The target is 4a-hydroxytetrahydrobiopterin dehydratase.

Target sequence: MQWNELNNTITKTFEFNSYLDGIDFVNEVANLAEQENHHPDIEIVYCKVTISLTTHDVGGLTDKDYKLAKLIDDLNI

Starting nanobody, numbered sequentially along its chain: DVQLQESGGGLVQAGGSLRLSCAASGSISDLAVMGWWRQAPGKEREFVARIVAGAFTRLADSVKGRFTISIDSAENTLALQMNRLKPEDTAVYYCFAMDFDSYWGQGTQVTVSS

Structure prediction before any mutation:
């Protein structure tokens, strides 16, 4: 359950039992992103949701990326 | 550090309603997630409902259409309205909150008699 770091980006794929569970997760992530004013790239392929985080302004990773990643992980305690 | 205290639990007949409240020691508007979990005797703690960023709500399938989660910003409380209660809803209900850290209340007992 770790984020993969590659090319100044951290990425993680989450799997769900149904398509709509994945969509609910995407909406939760979107609302966290708005609250934190920091927005990931999100890719949905069937029941898999891939979240990618980087800080575009600096071209790399910052505390904002790691904070949002932790909030996303903790949604499914 | 956020302290959470649940109230409103009790004994109710099947088909009845209860409203749980969770008071927080800090501003709930600063919390990323607030929600409710429950634990029946001999069972693992299970998800019931949550509000993400004060806006997006999610409920467990077993309670959809019967339970409603809400935030009262003026009272700085989280509420769980439980309607059409069933004996299988019997559990200790825990308030949960999260920012960078996770916080749990002490729990309040809900008992639904047939």
């Amino acid at each position: 359950m770790q984020w993969n770091e590659l090319n100044n980006t951290i990425t993680k794929t989450f799997e769900f039992n149904s398509y709509l569970d994945g969509i609910d997760f995407v909406n939760e992530v979107a609302n966290l992103a708005e609250q934190e004013n920091h927005h990931p790239d999100i890719e949905i392929v069937y029941c898999k949701v891939t979240i990618s985080l980087t800080t575009h302004d600096v071209g790399g990773l910052t505390d904002k990326d790691y904070k949002l990643a932790k909030l996303i992980d903790d949604l499914n305690i | 550090d956020v302290q959470l205290q649940e109230s409103g639990g009790g004994l109710v007949q099947a088909g009845g309603s209860l409203r749980l409240s969770c008071a927080a020691s800090g501003s709930i508007s600063d919390l990323a997630v607030m929600g409710w979990w429950r634990q029946a005797p001999g069972k693992e703690r299970e998800f019931v409902a949550r509000i993400v960023a004060g806006a997006f709500t999610r409920l467990a399938d077993s309670v959809k259409g019967r339970f409603t989660i809400s935030i009262d910003s003026a009272e700085n409380t989280l509420a769980l309205q439980m309607n059409r209660l069933k004996p299988e809803d019997t559990a200790v209900y825990y308030c949960f909150a999260m920012d960078f850290d996770s916080y749990w209340g002490q729990g309040t007992q809900v008992t639904v008699s047939s």

All structures and outcomes here are computed, so experiments might show something different.

Round 1. Is the binder with F56->L, in CDR2, predicted to bind the target worse?

Result: Yes, worse. F56 lies against target D24, N27, E28 and N31. Leucine keeps the others but no longer reaches D24, which suggests that a broad ring covers this stretch of helix better. The starting design remains the running best.

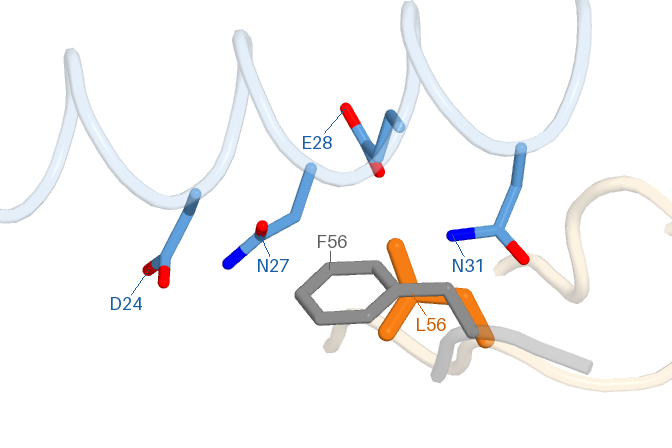
F56->L with target D24, N27, E28 and N31, showing the old side chain in gray, the new in orange and the target's residues in blue. Here and below, any dashes link polar atoms that lie close in one sampled model; the text counts only contacts that most of the models share.

Round 2. Does A53->T, in CDR2, leave predicted binding unchanged?

Result: No, it goes down. A53 rests on target N31 and Q35. Threonine adds target L32, but binder F56 loses touch with N31. The branched side chain may crowd the site enough to displace its neighbour. Alanine stays.

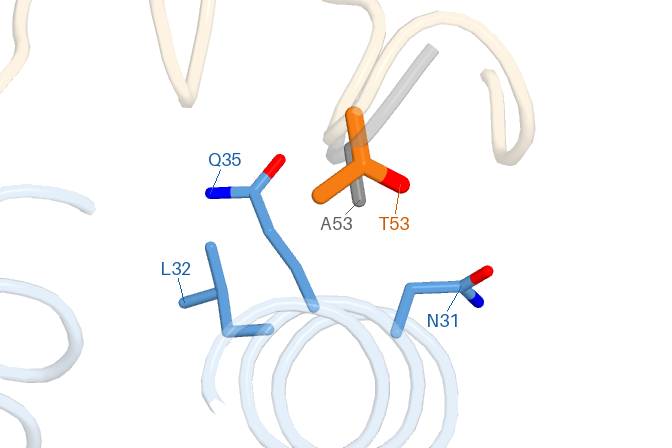
A53->T with target N31, L32 and Q35.

Round 3. Which label fits the predicted effect of R58->N, in CDR2: beneficial, detrimental or neutral?

Result: Detrimental, by a wide margin. R58 forms salt bridges with target D21 and E28 and leans on D24. The asparagine variant cannot be placed reliably, so its contacts are unknown. A short, neutral side chain plausibly offers this acidic patch too little, and the edit is dropped.

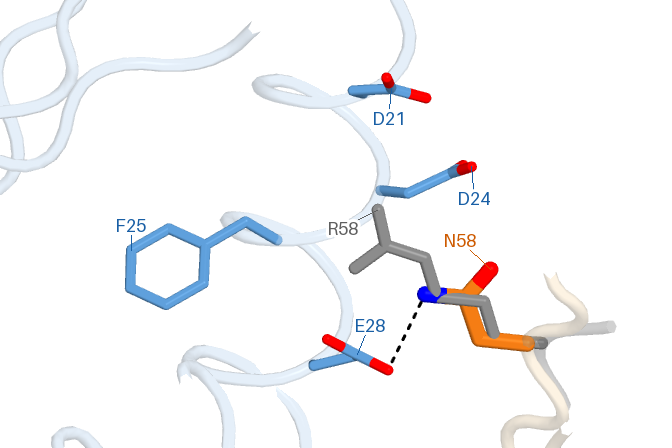
R58->N with target D21, D24, F25 and E28.

Round 4. Is the variant with D99->S, in CDR3, expected to bind worse?

Result: No, about equally. Aspartate and serine both just graze target L71, so in this design there seems to be little to lose or gain. The running best keeps D99.

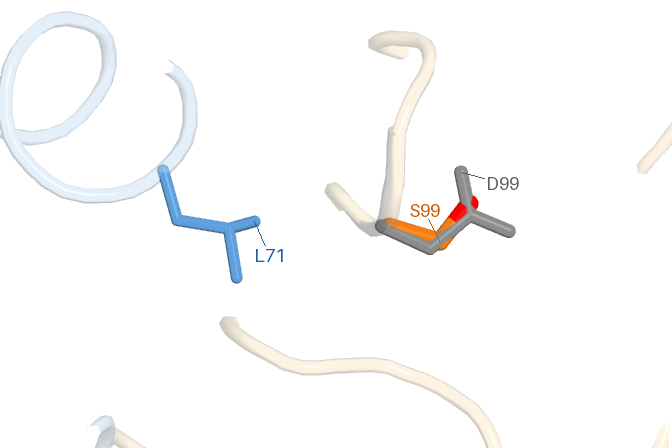
D99->S with target L71.

Round 5. Does F56->H leave modelled binding unchanged?

Result: No, it falls. Histidine trades packing against target D24 for a hydrogen bond and still meets N27, E28 and N31. Binder R58 gains a salt bridge to D24, while binder W37 and F96 lose target I77. The new polar contacts apparently do not make up for phenylalanine's larger nonpolar face, and F56 stays.

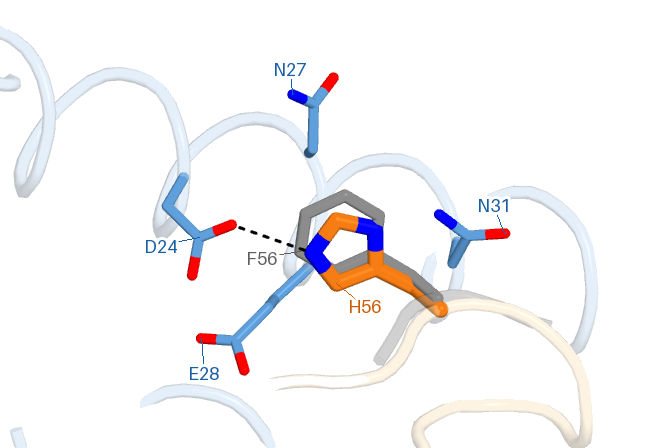
F56->H with target D24, N27, E28 and N31.

Round 6. Is V33->P, in CDR1, predicted to be beneficial, detrimental or neutral?

Result: Strongly detrimental. V33 only brushes target L75, so that contact hardly explains the drop, and the proline variant has no dependable placement. Proline restricts the backbone and removes an amide hydrogen, which may distort the binder itself. The edit is discarded.

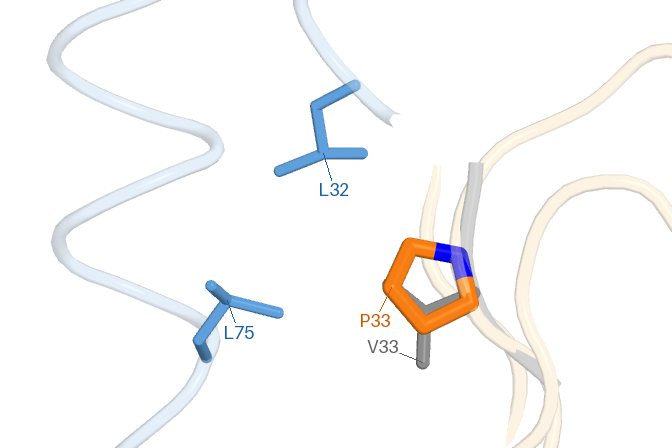
V33->P, overlaid on the earlier design's pose, with target L32 and L75.

Round 7. Is the variant with M98->S, in CDR3, predicted to bind worse?

Result: No, better. M98 rests against target L71 and D74. Serine gives up L71, stays against D74, and hydrogen bonds to both K70 and D74, which probably suits this charged spot better. Binder V33 now meets target L75, and binder F96 meets D74.

There are apparent costs too. Binder F56 leaves target D24, binder F100 loses a backbone hydrogen bond to K70, and binder D99 comes near the like-charged target E36. On balance the variant still becomes the running best.

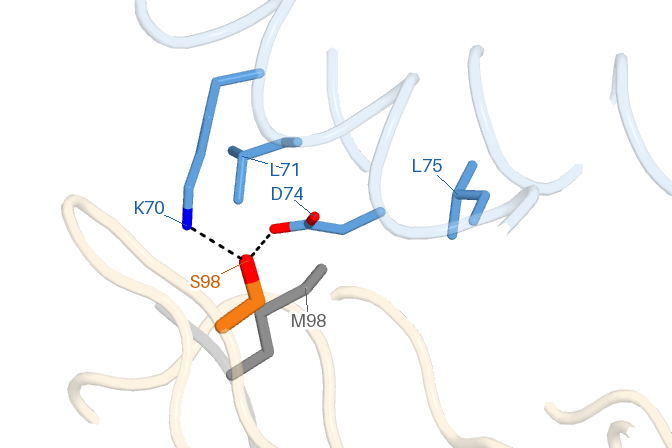
M98->S with target K70, L71, D74 and L75.

Round 8. Does S98->D leave computed binding unchanged?

Result: No, it drops sharply. S98 hydrogen bonds to target K70 and D74, whereas the aspartate variant yields no trustworthy arrangement. A carboxylate could attract the lysine, but it would likely repel D74 and cannot donate a hydrogen bond as serine does. S98 stays.

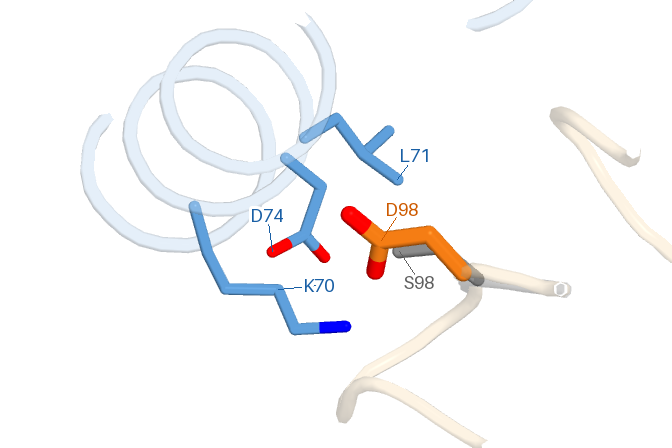
S98->D, overlaid on the earlier design's pose, with target K70, L71 and D74.

Round 9. Which label does the prediction give D99->T: beneficial, detrimental or neutral?

Result: Detrimental. In the running best, D99 sits near target E36 but now has a salt bridge to K67 and a backbone hydrogen bond to K70. Threonine merely skims K70 and L71. Hydrogen bonds from the binder's D101 backbone to K70 and from its R58 to the target's D21 backbone also go. Branching next to the backbone may reshape the loop, and the edit is dropped.

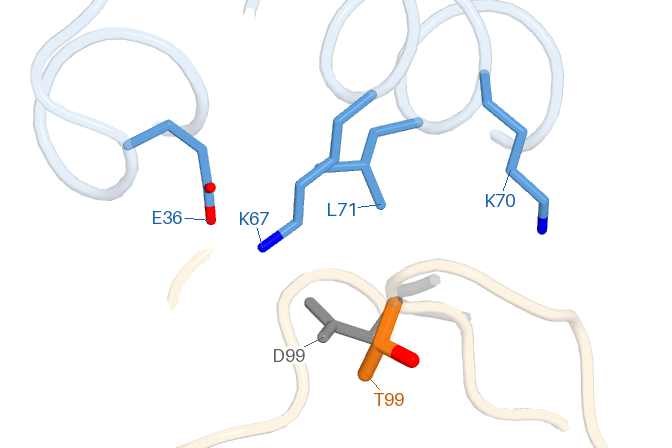
D99->T with target E36, K67, K70 and L71.

Round 10. Is the variant with F96->V, in CDR3, expected to bind worse?

Result: Yes, worse. F96 presses on target D74 and I77, while valine makes no lasting contact. Binder W104 also loses I77, and binder R58 loses its bond to the target's D21 backbone. Valine seems too short to span the gap, so F96 stays.

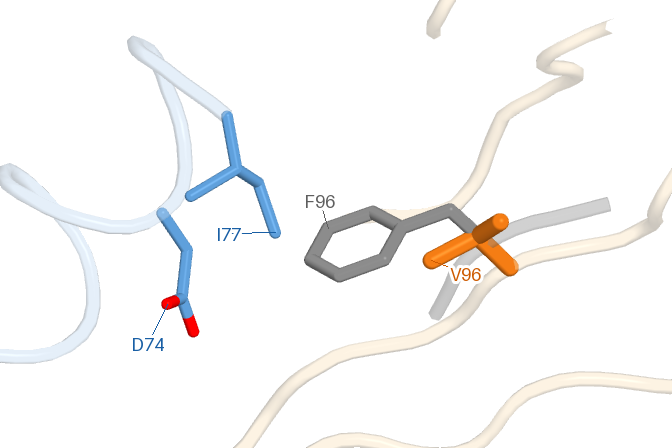
F96->V with target D74 and I77.

Round 11. Does A53->L leave predicted binding unchanged?

Result: No, it goes down a great deal. Like threonine, leucine adds target L32 to alanine's contacts with N31 and Q35. However, binder F56 comes off target N27 and E28, and binder R58 comes off target D24. Bulk here appears to lever the rest of CDR2 away from the helix. A53 is kept.

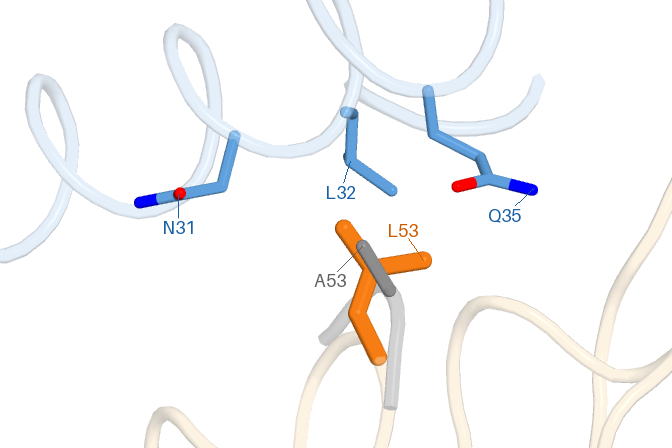
A53->L with target N31, L32 and Q35.

Round 12. Is the modelled effect of R50->Q, in CDR2, beneficial, detrimental or neutral?

Result: Detrimental. R50 forms a salt bridge with target E28, lies along L75 and hydrogen bonds to its backbone. Glutamine hydrogen bonds to E28 and the backbone of target N76 instead. Binder W37 and F47 pick up N76 and binder F56 regains target D24, but W37 leaves target I77 and binder R58 leaves target D21. Losing L75 may let the interface slip, and R50 stays.

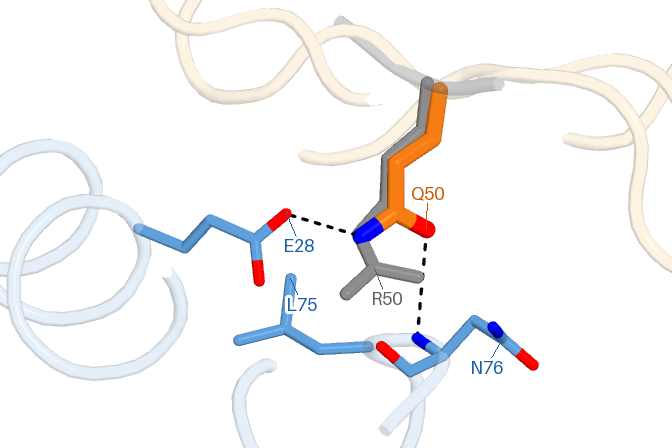
R50->Q with target E28, L75 and N76.

Round 13. Is the D99->V variant predicted to bind worse?

Result: Yes, worse. Valine loses aspartate's salt bridge to target K67 and backbone bond to K70, only grazing K67 and L71. Binder S98 and D101 also let go of K70, and binder R58 loses its bond to the target's D21 backbone. Valine branches as threonine does, which again points to loop shape. D99 is kept.

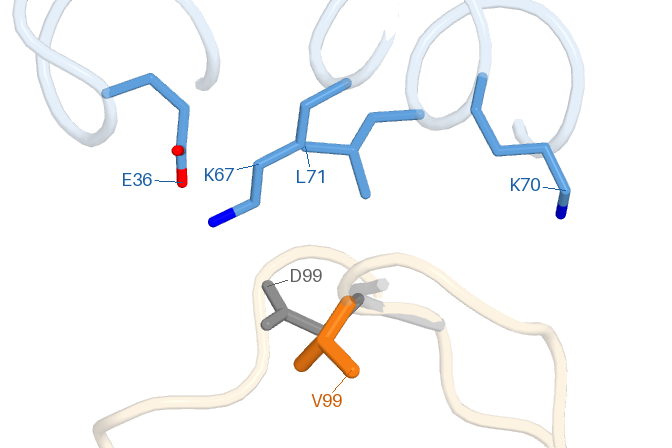
D99->V with target E36, K67, K70 and L71.

Round 14. Does V33->I leave computed binding unchanged?

Result: No, it goes up. V33 touches target L75, while isoleucine also reaches L32, L71 and D74. The extra carbon probably fills a space among these leucines and buries more nonpolar surface, while preserving valine's branched shape. The edit joins S98 in the running best.

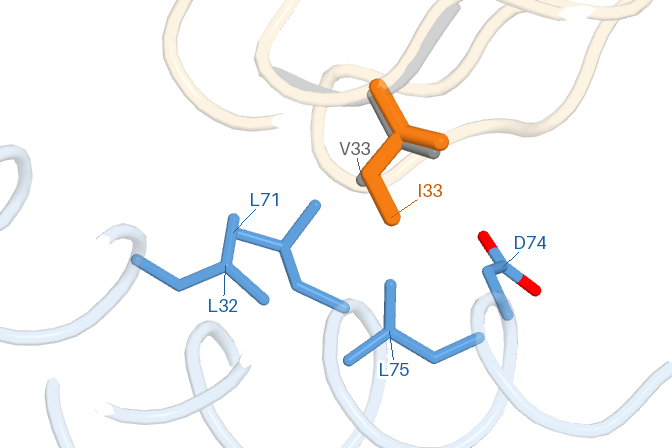
V33->I with target L32, L71, D74 and L75.

Round 15. Which label fits the predicted effect of R58->Y: beneficial, detrimental or neutral?

Result: Neutral. Tyrosine gives up arginine's salt bridges to target D21 and E28, but lies against E28 and hydrogen bonds to N31. Binder V52 and F56 lose some packing as well. Positive charge thus seems dispensable here, perhaps because a large polar ring has the reach that asparagine lacks. The running best keeps R58.

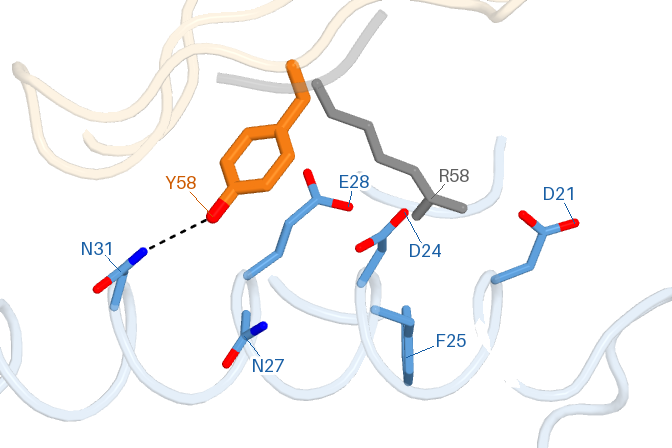
R58->Y with target D21, D24, F25, N27, E28 and N31.

Round 16. Is the variant with F100->D, in CDR3, expected to bind worse?

Result: No, better. In the running best, F100 rests on target K67 and K70 and has a backbone hydrogen bond to K70. Aspartate replaces these with a salt bridge to K67. A negative charge likely complements the lysines better than a nonpolar ring does. This variant becomes the running best.

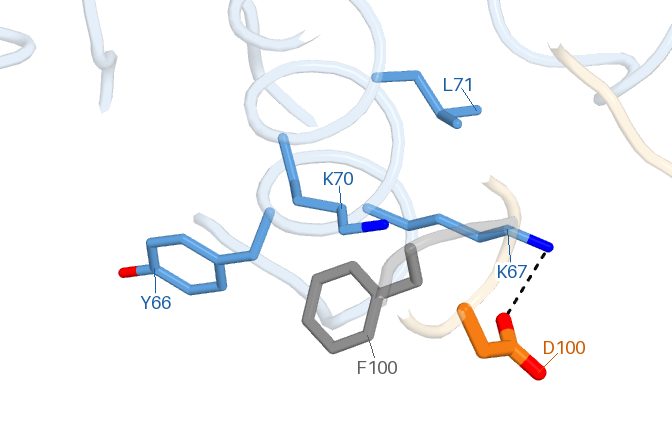
F100->D with target Y66, K67, K70 and L71.

Round 17. Does D99->G leave modelled binding unchanged?

Result: Yes, essentially unchanged. Glycine sheds both the salt bridge to target K67 and the like-charge approach to E36, effects that may cancel. Unlike threonine and valine, it keeps the backbone hydrogen bond to target K70, suggesting that backbone geometry matters most here. D99 stays.

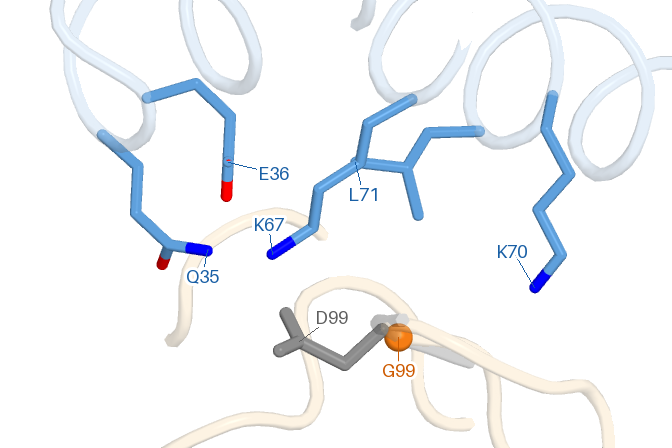
D99->G with target Q35, E36, K67, K70 and L71.

Round 18. Is R50->H predicted to be beneficial, detrimental or neutral?

Result: Neutral. Histidine replaces the salt bridge to target E28 with a hydrogen bond and stays against L75, whose backbone now bonds to binder R58. Binder W37 shifts from target I77 to N76, and binder F96 and F56 lose target I77 and N31, respectively. Holding L75 may be what separates histidine from glutamine. R50 is kept.

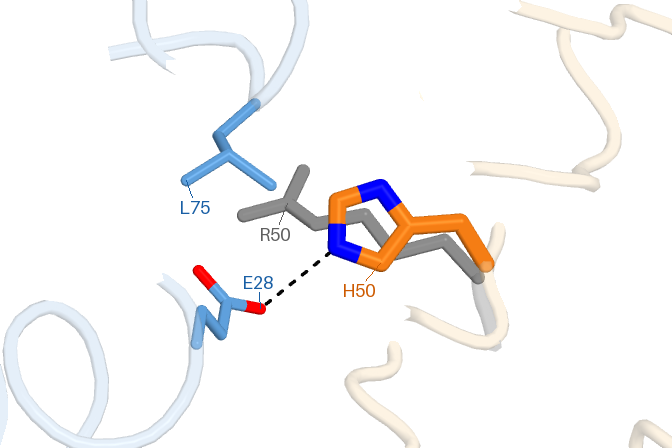
R50->H with target E28 and L75.

The overall best design carries V33->I, M98->S and F100->D. It is predicted to bind far better than the start, and its interface is modelled with confidence.

Final sequence: DVQLQESGGGLVQAGGSLRLSCAASGSISDLAIMGWWRQAPGKEREFVARIVAGAFTRLADSVKGRFTISIDSAENTLALQMNRLKPEDTAVYYCFASDDDSYWGQGTQVTVSS

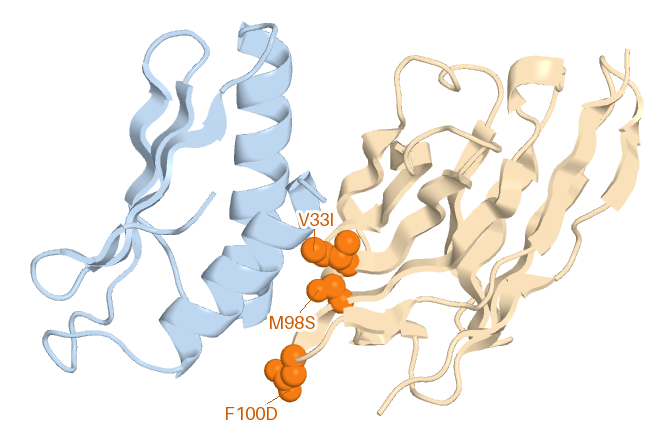
The whole final complex, with the target in pale blue, the binder in pale orange and side chains that differ from the start as orange spheres.

Against this target, the predictions favor close nonpolar packing flanked by well-matched polar groups. The target's L32, L71 and L75 are best served by isoleucine at binder position 33, supported by binder A32 and V52. Target I77 is met by the binder's aromatic W37, F96 and W104.

Along the target helix from D21 to Q35, they favor a small alanine at binder position 53, phenylalanine at 56, and arginines at 50 and 58 facing target E28. Histidine at 50 or tyrosine at 58 does about as well. Opposite target K67, K70 and D74, they favor a small hydroxyl side chain at binder position 98, aspartate at 100, and aspartate or glycine at 99, with the CDR3 backbone bonded to K70.

The predictions argue against proline at binder position 33, glutamine at 50, added bulk at 53, leucine or histidine at 56, asparagine at 58, valine at 96, negative charge at 98, and threonine or valine at 99.